User: What is the target, and where does the binder sit on it?

Expert: It is a CspA family cold shock protein from Sphingomonadaceae, possibly just one domain of it. The modelled site is a strand surface with exposed aromatic side chains, bordered by a short helix and loops rich in charged residues. The structures and outcomes here all come from computation, and none is an experimental measurement.

User: Here is the target sequence: MTDEGGASSESARGEPGEAVYAATVKWFDVTRGFGFLIADDPAIGDILIHFSVLQEHGRRSLPEGARVECVAVRRQRGLQAREIRSIDVTNAIEPAKRPNDRVDRLKLVETAGPFVTVTVKWFNRLKGYGFVVRDSDSADIFVHMETLRLGHVEDVEPGDPLRARIVEGDKGPLVVAVERVD

The starting binder is this nanobody: QVQLQESGGGLVQAGGSLRLSCTTSGLTSSILVMSWFRQAPGEEREFVGAILWEGDKTDYADSVKGRFTISRDNAKNTFYLQMNSLKTEDTAVYYCAALARVPGSTTRYEDYWGQGTQVTVSS

Predicted starting complex, target first:
């Protein structure tokens, strides 16, 4: 309801119900044709985006981590993108490989330890990875966005607890499965 | 939090039409997207179509484009799937789903599912 805070960089006329936002693609569901953007101003919340506003850009989806400039309209249930002005995919996250990557992950999960409680240290949505920590030591444990997506916990913030299965990888400990803390 | 109930399924001959309903209740103000999925025996759940709660933008799977239409009735908190020119391969349990914002969050979302309604298309 109070989504108007932080929309300070507007058109010269400040048209009602619309504002311009710099944002990063949070995720896009290519099957259902919608996704969310994260506005640079954290007080704004997410901006819902439908694939129809991408058609003039020759696209049906956006990669996670892409930078966009969009015009969004405030509706009762939040902001919706009305127009995408620019798309910069320079630092976008490469989509996960098709089923081979998923199969390999399942094999890794078979060899991983049990679920343990970890705390999100930070997660960089532009880069598509972050780190969690165990109570038992201070070592950062790497986690990919895809692992969070497969565990249905895509919306994490620093300090959030998660349950995670961990394997010791070539470049250090790595989260291979997650779930929400019940 | 969000409760969904499908109705309107049944037996219909190929070439016929059927309209499914999805009634929403509970914290319906948190719903952002409504979707229809279907699942035939021994198959994975398949996307059918979706509509934004606000703005009425839609998308459909290629297999149903031009035959199926999603609409809504705000006064009844009900979403519809109008299925025309039905084929035997449309036989499935049809589910409605809602993507809704988690209460107290502006950045977290959950999917809620109905129990499904059977559609059987006979030749």
């Amino acid at each position: 309801m109070t989504d108007e805070g932080g929309a300070s960089s507007e058109s010269a006329r400040g048209e009602p119900g619309e504002a311009v936002y710099a944002a990063t693609v949070k995720w896009f569901d290519v099957t259902r044709g919608f996704g969310f953007l994260i506005a640079d101003d954290p007080a704004i919340g997410d901006i819902l985006i439908h694939f129809s506003v991408l058609q003039e850009h020759g696209r049906r989806s956006l990669p996670e981590g892409a930078r966009v400039e969009c015009v969004a309209v405030r509706r009762q249930r939040g902001l919706q993108a009305r127009e995408i002005r620019s798309i910069d995919v320079t630092n976008a996250i490469e989509p996960a490989k098709r089923p081979n990557d998923r199969v390999d992950r399942l094999k890794l999960v078979e060899t991983a330890g049990p679920f343990v409680t970890v705390t999100v240290k930070w997660f960089n949505r532009l880069k598509g990875y972050g780190f969690v920590v165990r109570d038992s030591d201070s070592a950062d444990i790497f986690v990919h966005m895809e692992t969070l997506r497969l565990g249905h916990v895509e919306d994490v913030e620093p300090g959030d607890p998660l349950r995670a299965r961990i394997v010791e990888g070539d470049k250090g400990p790595l989260v291979v499965a997650v779930e929400r803390v019940d | 939090q969000v409760q969904l109930q499908e109705s309107g399924g049944g037996l219909v001959q190929a070439g016929g039409s059927l309209r499914l309903s999805c009634t929403t209740s509970g914290l319906t103000s948190s719903i952002l997207v409504m979707s229809w999925f279907r699942q035939a025996p021994g198959e994975e759940r398949e996307f059918v179509g979706a509509i934004l709660w606000e703005g009425d933008k839609t998308d459909y799977a290629d297999s149903v484009k031009g035959r199926f239409t999603i609409s809504r009735d705000n006064a009844k908190n009900t979403f519809y799937l109008q299925m025309n020119s039905l084929k035997t391969e449309d036989t499935a349990v049809y589910y409605c789903a809602a993507l809704a914002r988690v209460p107290g969050s502006t950045t977290r979302y959950e999917d809620y599912w109905g129990q499904g309604t059977q559609v059987t298309v006979s030749s």

Numbering runs sequentially along each chain, with no antibody scheme. Each candidate is compared with the parent, the best design so far. Does Ile31Tyr push the binder's affinity up or down?

Expert: Down, by prediction. Binder Ile31, in CDR1, hydrogen bonds to target Arg77 through its backbone. Tyrosine keeps that bond, though the binder settles differently. The contacts don't explain the loss, and isoleucine stays.

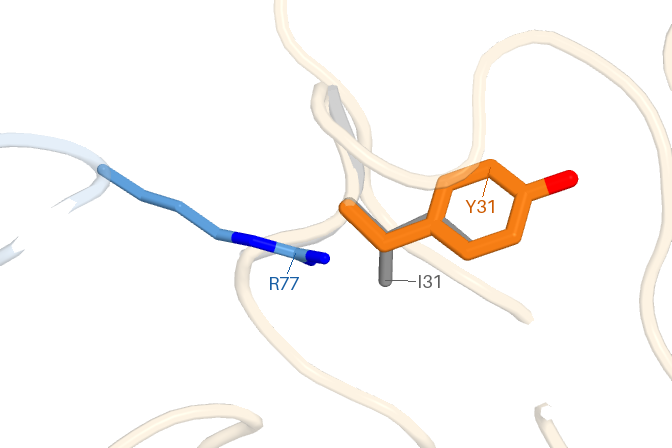
Ile31Tyr near target Arg77, with the old side chain gray, the new one orange and target residues blue. Dashes in these pictures mark polar contacts in a single prediction; only those that persist from model to model count as bonds in the text.

User: Is the Asp111Ser candidate worth pursuing for binding?

Expert: No, it is predicted to bind far worse. Binder Asp111, in CDR3, forms a salt bridge with target Arg32. Serine instead hydrogen bonds to target Glu154 and, through its backbone, to target Arg180. Nearby, binder Thr106 gains a backbone bond with target Asp46, and binder Tyr109 meets target Asp155. These apparently cannot replace the charge pair, so aspartate is kept.

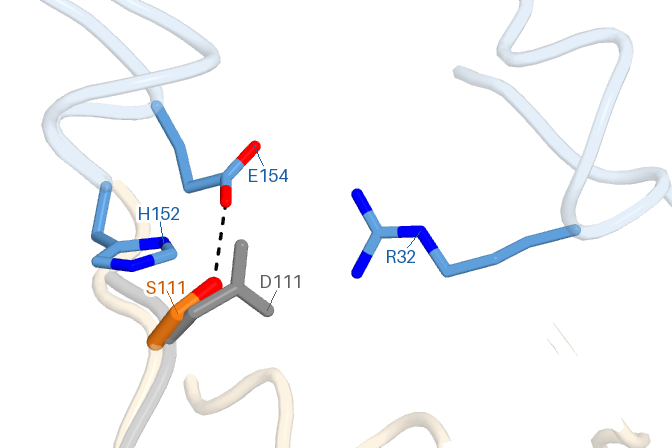
Asp111Ser with target Arg32, His152 and Glu154.

User: Comment on whether Tyr109His favors or disfavors binding.

Expert: It does neither, with predicted binding about the same. Binder Tyr109, in CDR3, rests against target Phe36 and hydrogen bonds to target Asp46. Histidine, also a polar ring, does both and adds packing and hydrogen bonding with target Asp155. Binder Arg101 and Thr106 also engage target Asp46, and binder Thr107 reaches target Ile38. The extra contacts bring no clear advantage, so the parent keeps tyrosine.

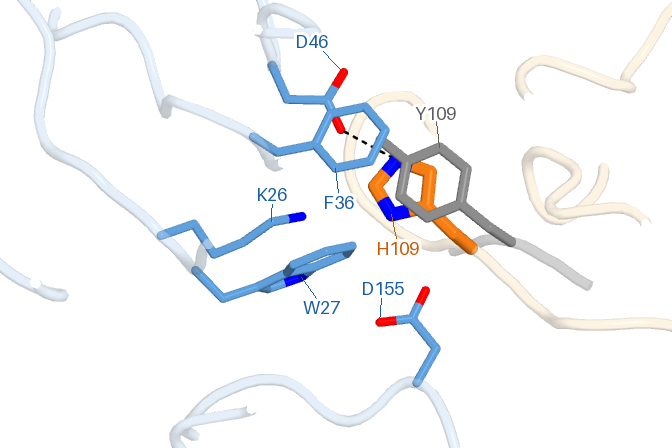
Tyr109His with target Lys26, Trp27, Phe36, Asp46 and Asp155.

User: I'd welcome your opinion on which way Tyr109Gly moves affinity.

Expert: Sharply down in the prediction, and it is dropped. The model finds no reliable placement for this candidate, so there are no new contacts to read. Glycine has no ring for target Phe36 and no side-chain donor for target Asp46, and it may loosen the loop. Since histidine is tolerated, a ring that can hydrogen bond seems to be what counts.

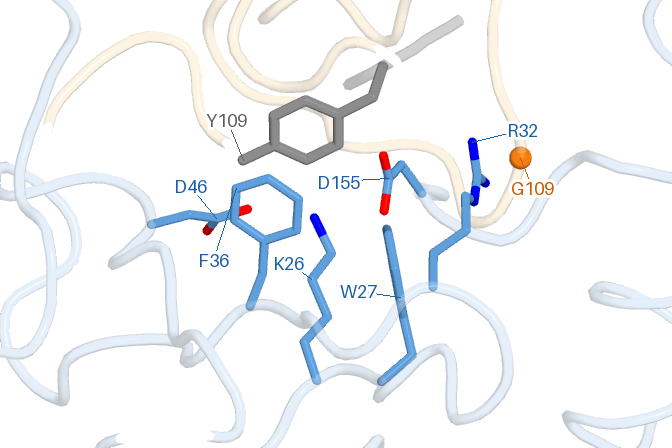
Tyr109Gly laid onto the parent's pose, with target residues including Trp27, Phe36 and Asp46.

User: Does Arg108Leu merit pursuing for binding?

Expert: Yes, it is predicted to bind better, and it becomes the parent. Binder Arg108, in CDR3, forms a salt bridge with target Asp160. Leucine gives that up and lies against target Glu146, while the binder repositions and its Tyr109 gains contact with target Trp27. An exposed salt bridge can be worth little because water competes for both charges, and the added aromatic packing may outweigh it.

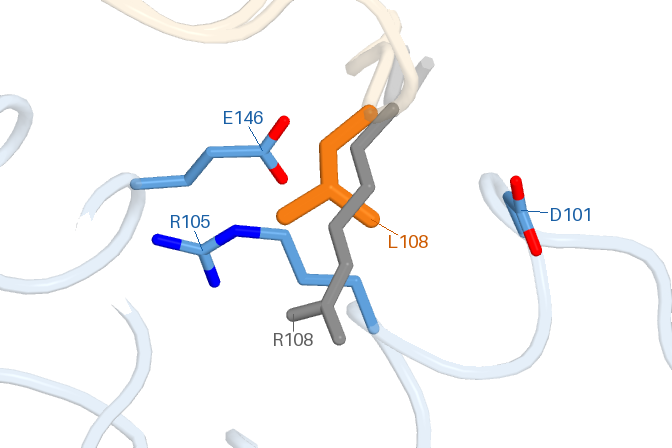
Arg108Leu with target Asp101, Arg105 and Glu146.

User: Does Thr107Lys favor or disfavor binding to the target?

Expert: It strongly disfavors binding in the model. Binder Thr107, in CDR3, makes a backbone hydrogen bond to target Lys26. Lysine preserves it, but the docking changes and binder Tyr109 loses target Trp27. A long, positive side chain near another lysine may unsettle this stretch of the loop. Threonine remains.

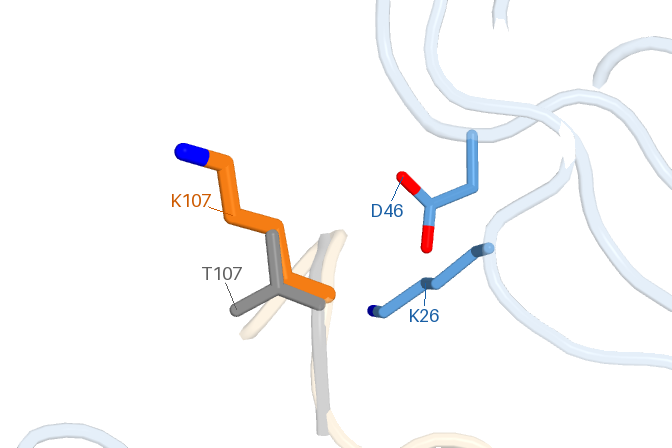
Thr107Lys with target Lys26 and Asp46.

User: Would Asp111Trp raise or lower affinity?

Expert: It is predicted to lower it greatly, and it is not kept. In the current parent, binder Asp111 pairs with target Arg32 and Arg102. With tryptophan, no convincing complex emerges. Both a small neutral residue and a large one fare badly here, which points to the lost negative charge as the shared cause.

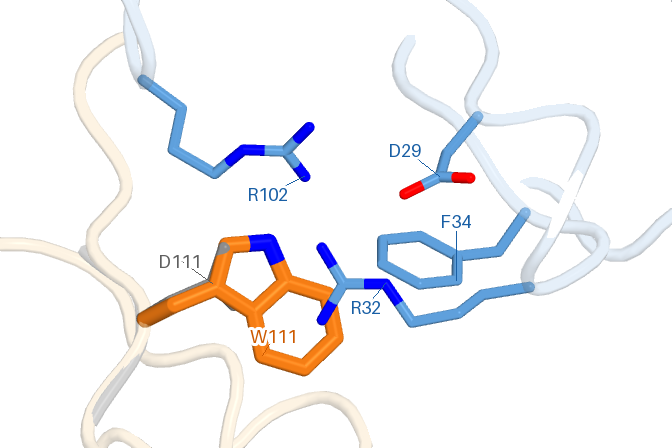
Asp111Trp laid onto the parent's pose, with target Asp29, Arg32, Phe34 and Arg102.

User: Is Ile31Gln worth taking further for binding?

Expert: No, its predicted binding is weaker. The binder's backbone bond to target Arg77 survives, again with an altered pose. Glutamine and tyrosine both keep that contact and both lose ground, so isoleucine may help by shaping CDR1, though the contacts cannot confirm it.

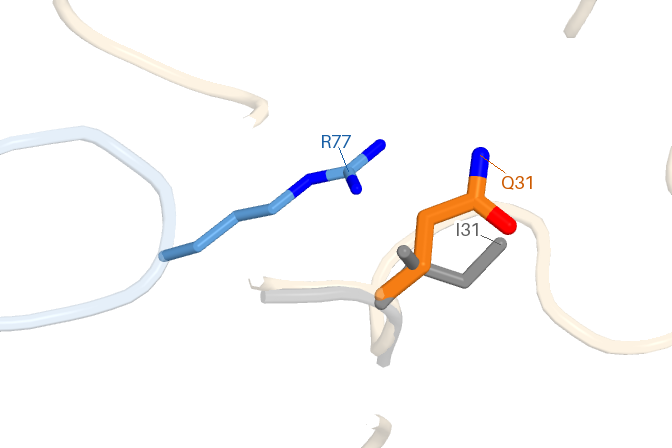
Ile31Gln beside target Arg77.

User: Comment on whether Leu52Tyr helps or hinders binding.

Expert: It hinders predicted binding severely, so leucine stays. Binder Leu52, in CDR2, nestles against target Leu48 and His50. The tyrosine candidate cannot be docked with confidence. A long, rigid ring may not fit where a compact, branched side chain does.

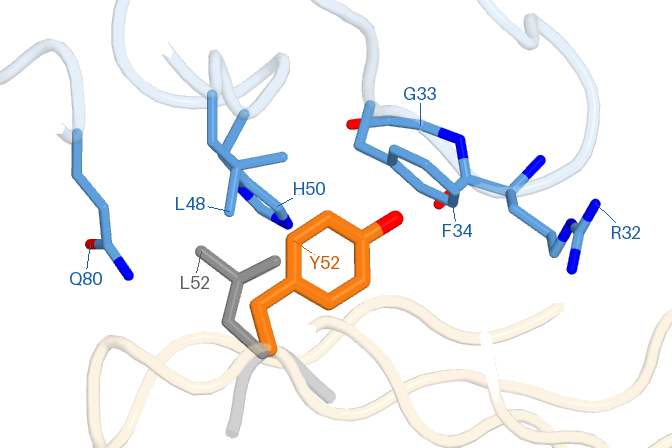
Leu52Tyr laid onto the parent's pose, with target residues including Phe34, Leu48 and His50.

User: What is your opinion of Ser105Lys: affinity up or down?

Expert: Down, as computed. Binder Ser105, in CDR3, only grazes target Arg149. Lysine lies against target Glu157 without forming a salt bridge, and binder Thr107 picks up contact with target Asp46. The contacts leave the decline unexplained, but placing a lysine near an acid evidently guarantees no gain. Serine is retained.

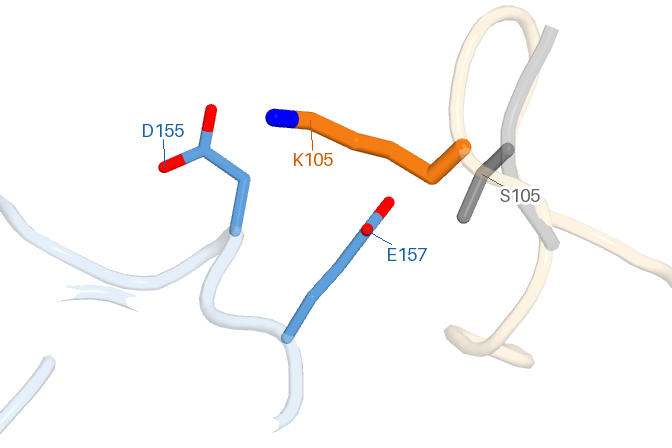
Ser105Lys with target Asp155 and Glu157.

User: Is the Leu52Phe candidate worth pursuing?

Expert: No, it is expected to bind far worse. As with tyrosine, the binder's leucine contacts with target Leu48 and His50 give way to a complex the model cannot settle on. Phenylalanine has no hydroxyl, so the ring's size or shape is the likelier problem in both.

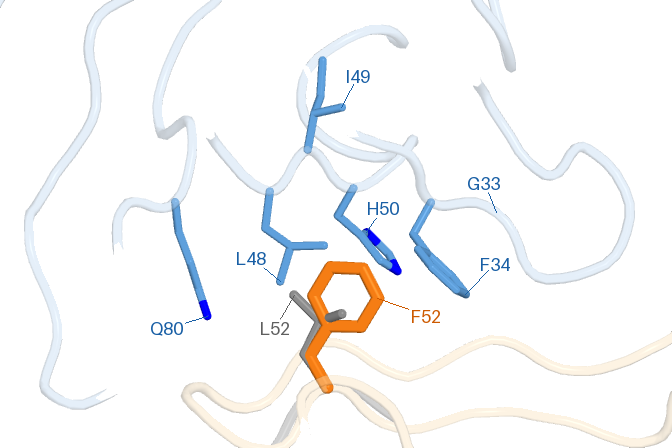
Leu52Phe laid onto the parent's pose, with target residues including Leu48, His50 and Gln80.

User: Comment on whether Lys57Leu favors or disfavors binding.

Expert: It disfavors predicted binding, and lysine stays. Binder Lys57, in CDR2, leans on target His50. Leucine does too, with the binder somewhat displaced. Lysine's reach or its water-friendly tip may suit this spot better, but the contacts don't distinguish the two.

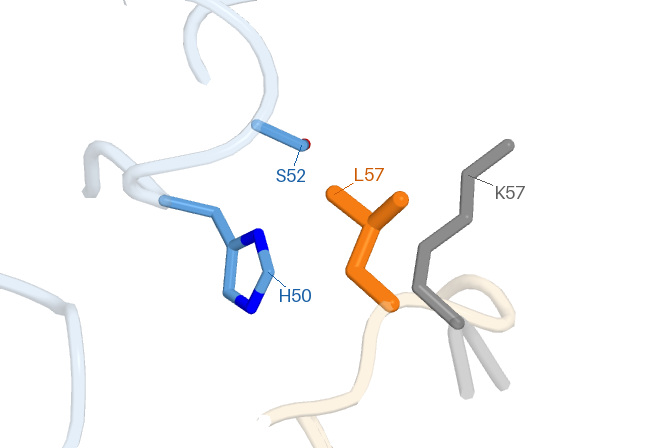
Lys57Leu with target His50 and Ser52.

User: Which way does Leu32Ile push affinity?

Expert: Down, according to the prediction. Binder Leu32, in CDR1, sits against target Phe36. Isoleucine keeps that contact and adds target Leu48, and binder Lys57 gains a hydrogen bond to target Ser52. However, the binder moves, separating its Leu99 from target Phe36 and its Tyr109 from target Trp27. Branching closer to the backbone seems to disturb the neighbors' packing, so leucine is kept.

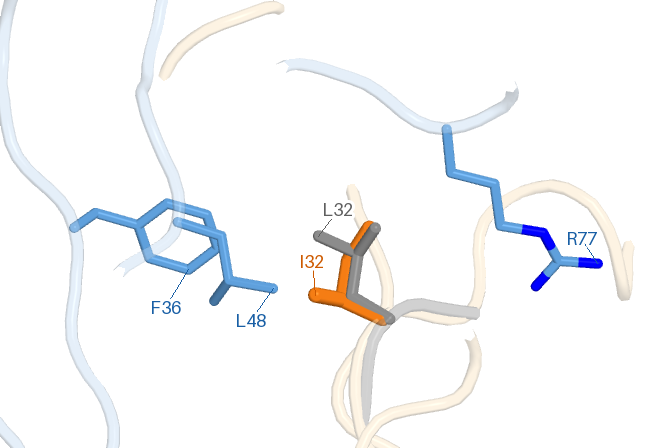
Leu32Ile with target Phe36, Leu48 and Arg77.

User: Is Leu32Ser worth following up for binding?

Expert: No, predicted binding is much weaker. Serine hardly reaches target Phe36. The binder reorients, its Leu99 again loses Phe36, and its Arg101 loses a hydrogen bond to the backbone of target Arg77. Together with the isoleucine candidate, this suggests the position needs both hydrophobic bulk and leucine's shape.

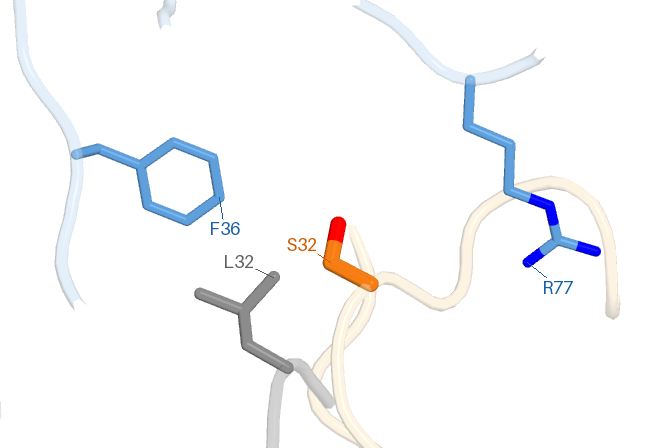
Leu32Ser with target Phe36 and Arg77.

User: Does Asp59Ala favor or disfavor binding?

Expert: It favors binding in the prediction, and joins Arg108Leu in the new parent. Binder Asp59, in CDR2, touches target Phe51 and forms a salt bridge with target Arg60. Alanine keeps only the Phe51 contact, while the binder adjusts and its Thr58 gains a backbone hydrogen bond to target His50. A small nonpolar group probably suits the phenyl ring better than a carboxylate does, and may let the neighboring backbone approach.

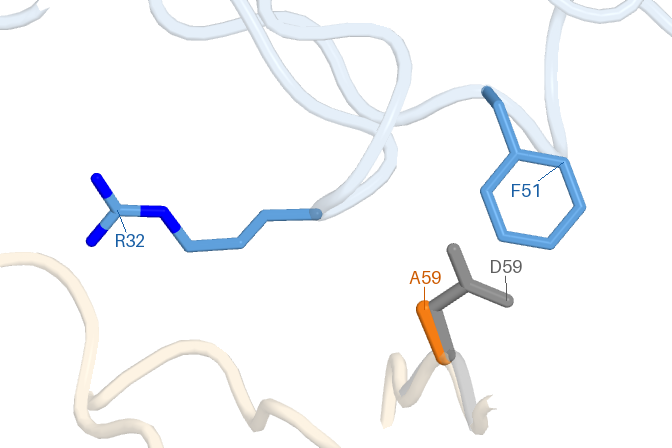
Asp59Ala with target Arg32 and Phe51.

User: I'd welcome your view on whether Thr107Ala moves affinity up or down.

Expert: Down, in the model, so threonine stays. In this parent, binder Thr107 touches target Glu157 as well as bonding through its backbone to target Lys26. Alanine keeps the bond but loses Glu157, and the pose changes. With lysine also unfavorable, threonine's compact, branched shape may be what holds the loop in position.

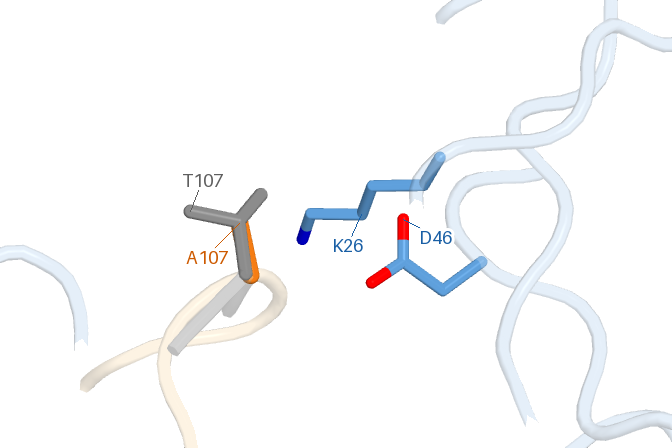
Thr107Ala with target Lys26 and Asp46.

User: Is Glu54Gln a candidate to pursue for binding?

Expert: No, it is predicted to bind far worse. Binder Glu54, in CDR2, fits against target Arg75, Gln76 and Arg77. It hydrogen bonds to the backbone of the latter two, and its own backbone bonds to target Gln80. Glutamine retains the bonds to Gln76 and Arg77 and adds one to the backbone of target Gly78, but loses the Gln76 packing and the Gln80 bond. The side chains are similar in size, so glutamate's charge probably matters in this arginine-rich loop, even without a salt bridge.

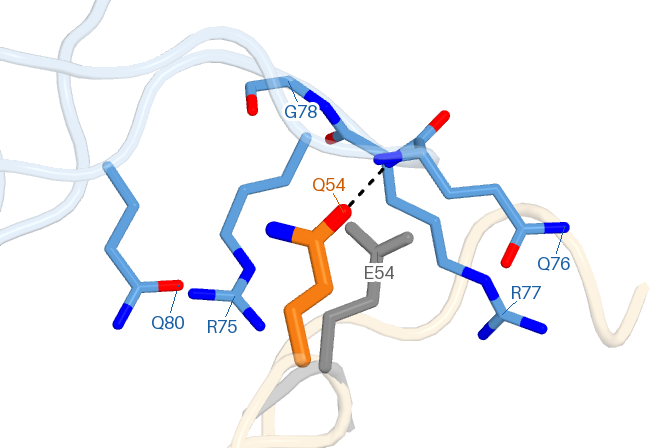
Glu54Gln with target Arg75, Gln76, Arg77, Gly78 and Gln80.

User: Comment on whether Leu52Asn favors or disfavors binding.

Expert: It disfavors predicted binding and is not adopted. Asparagine leaves target Leu48 and His50, touching target Phe34 and hydrogen bonding to target Gln80 instead. The binder resettles: its Asp56 pairs with target Arg75, its Lys57 meets Phe34, and its Glu54 gains a bond to Gln80. However, Glu54 loses its hold on target Gln76 and its bond to the backbone of target Arg77. Asparagine seems to fit more readily than the rings, but without leucine's hydrophobic anchoring.

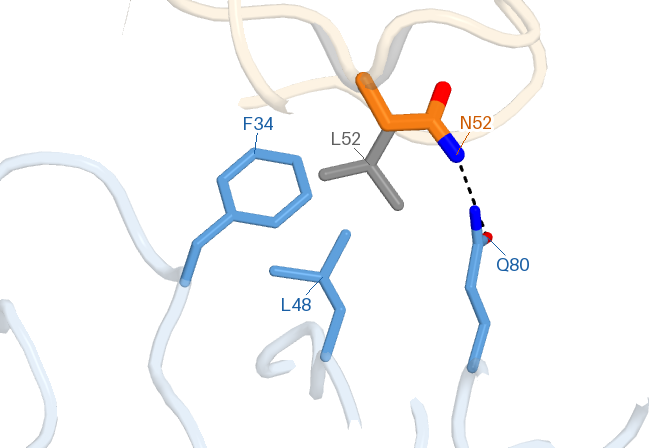
Leu52Asn with target Phe34, Leu48 and Gln80.

User: Which design comes out best overall?

Expert: The one carrying Arg108Leu and Asp59Ala. It is predicted to bind better than the start, with a confidently modelled interface in which binder Leu108 now lies against target Arg125 and Asp155.

Its sequence is: QVQLQESGGGLVQAGGSLRLSCTTSGLTSSILVMSWFRQAPGEEREFVGAILWEGDKTAYADSVKGRFTISRDNAKNTFYLQMNSLKTEDTAVYYCAALARVPGSTTLYEDYWGQGTQVTVSS

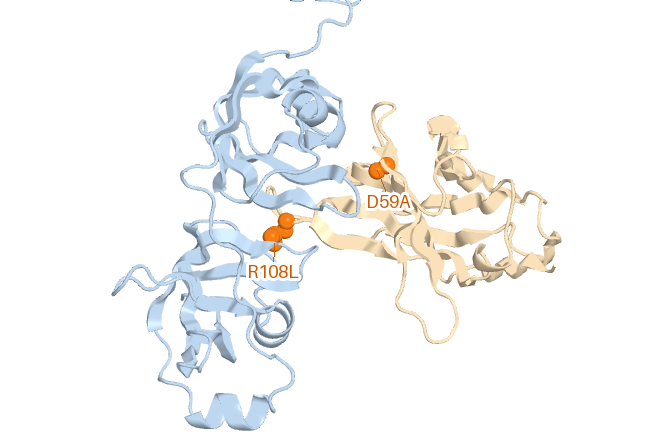
The final complex, with the target pale blue, the binder pale orange and the side chains of Arg108Leu and Asp59Ala as orange spheres.

User: What does this target want from a binder?

Expert: The predictions favor closely fitted packing on the target's strands. That means leucine at binder position 32 for target Phe36, leucine at 52 for target Leu48 and His50, and a hydrogen-bonding ring at 109, tyrosine or histidine, for target Phe36 and Asp46. Binder Val33 and Leu99 and the framework's Phe37 and Phe47 also make contact, but are untested.

They favor negative charge at binder 54, in the target's Arg75 to Arg77 loop, and at binder 111, facing target Arg32. At binder 59 and 108, alanine and leucine do better than the original salt-bridging residues, so each charge pair needs judging separately. Binder Ile31, Lys57, Ser105 and Thr107 outperform the replacements tried.

The changes to avoid, by these predictions, are neutralizing binder 54 or 111, putting a ring or asparagine at 52, shrinking or reshaping 32, removing the ring at 109, and placing lysine at 105 or 107.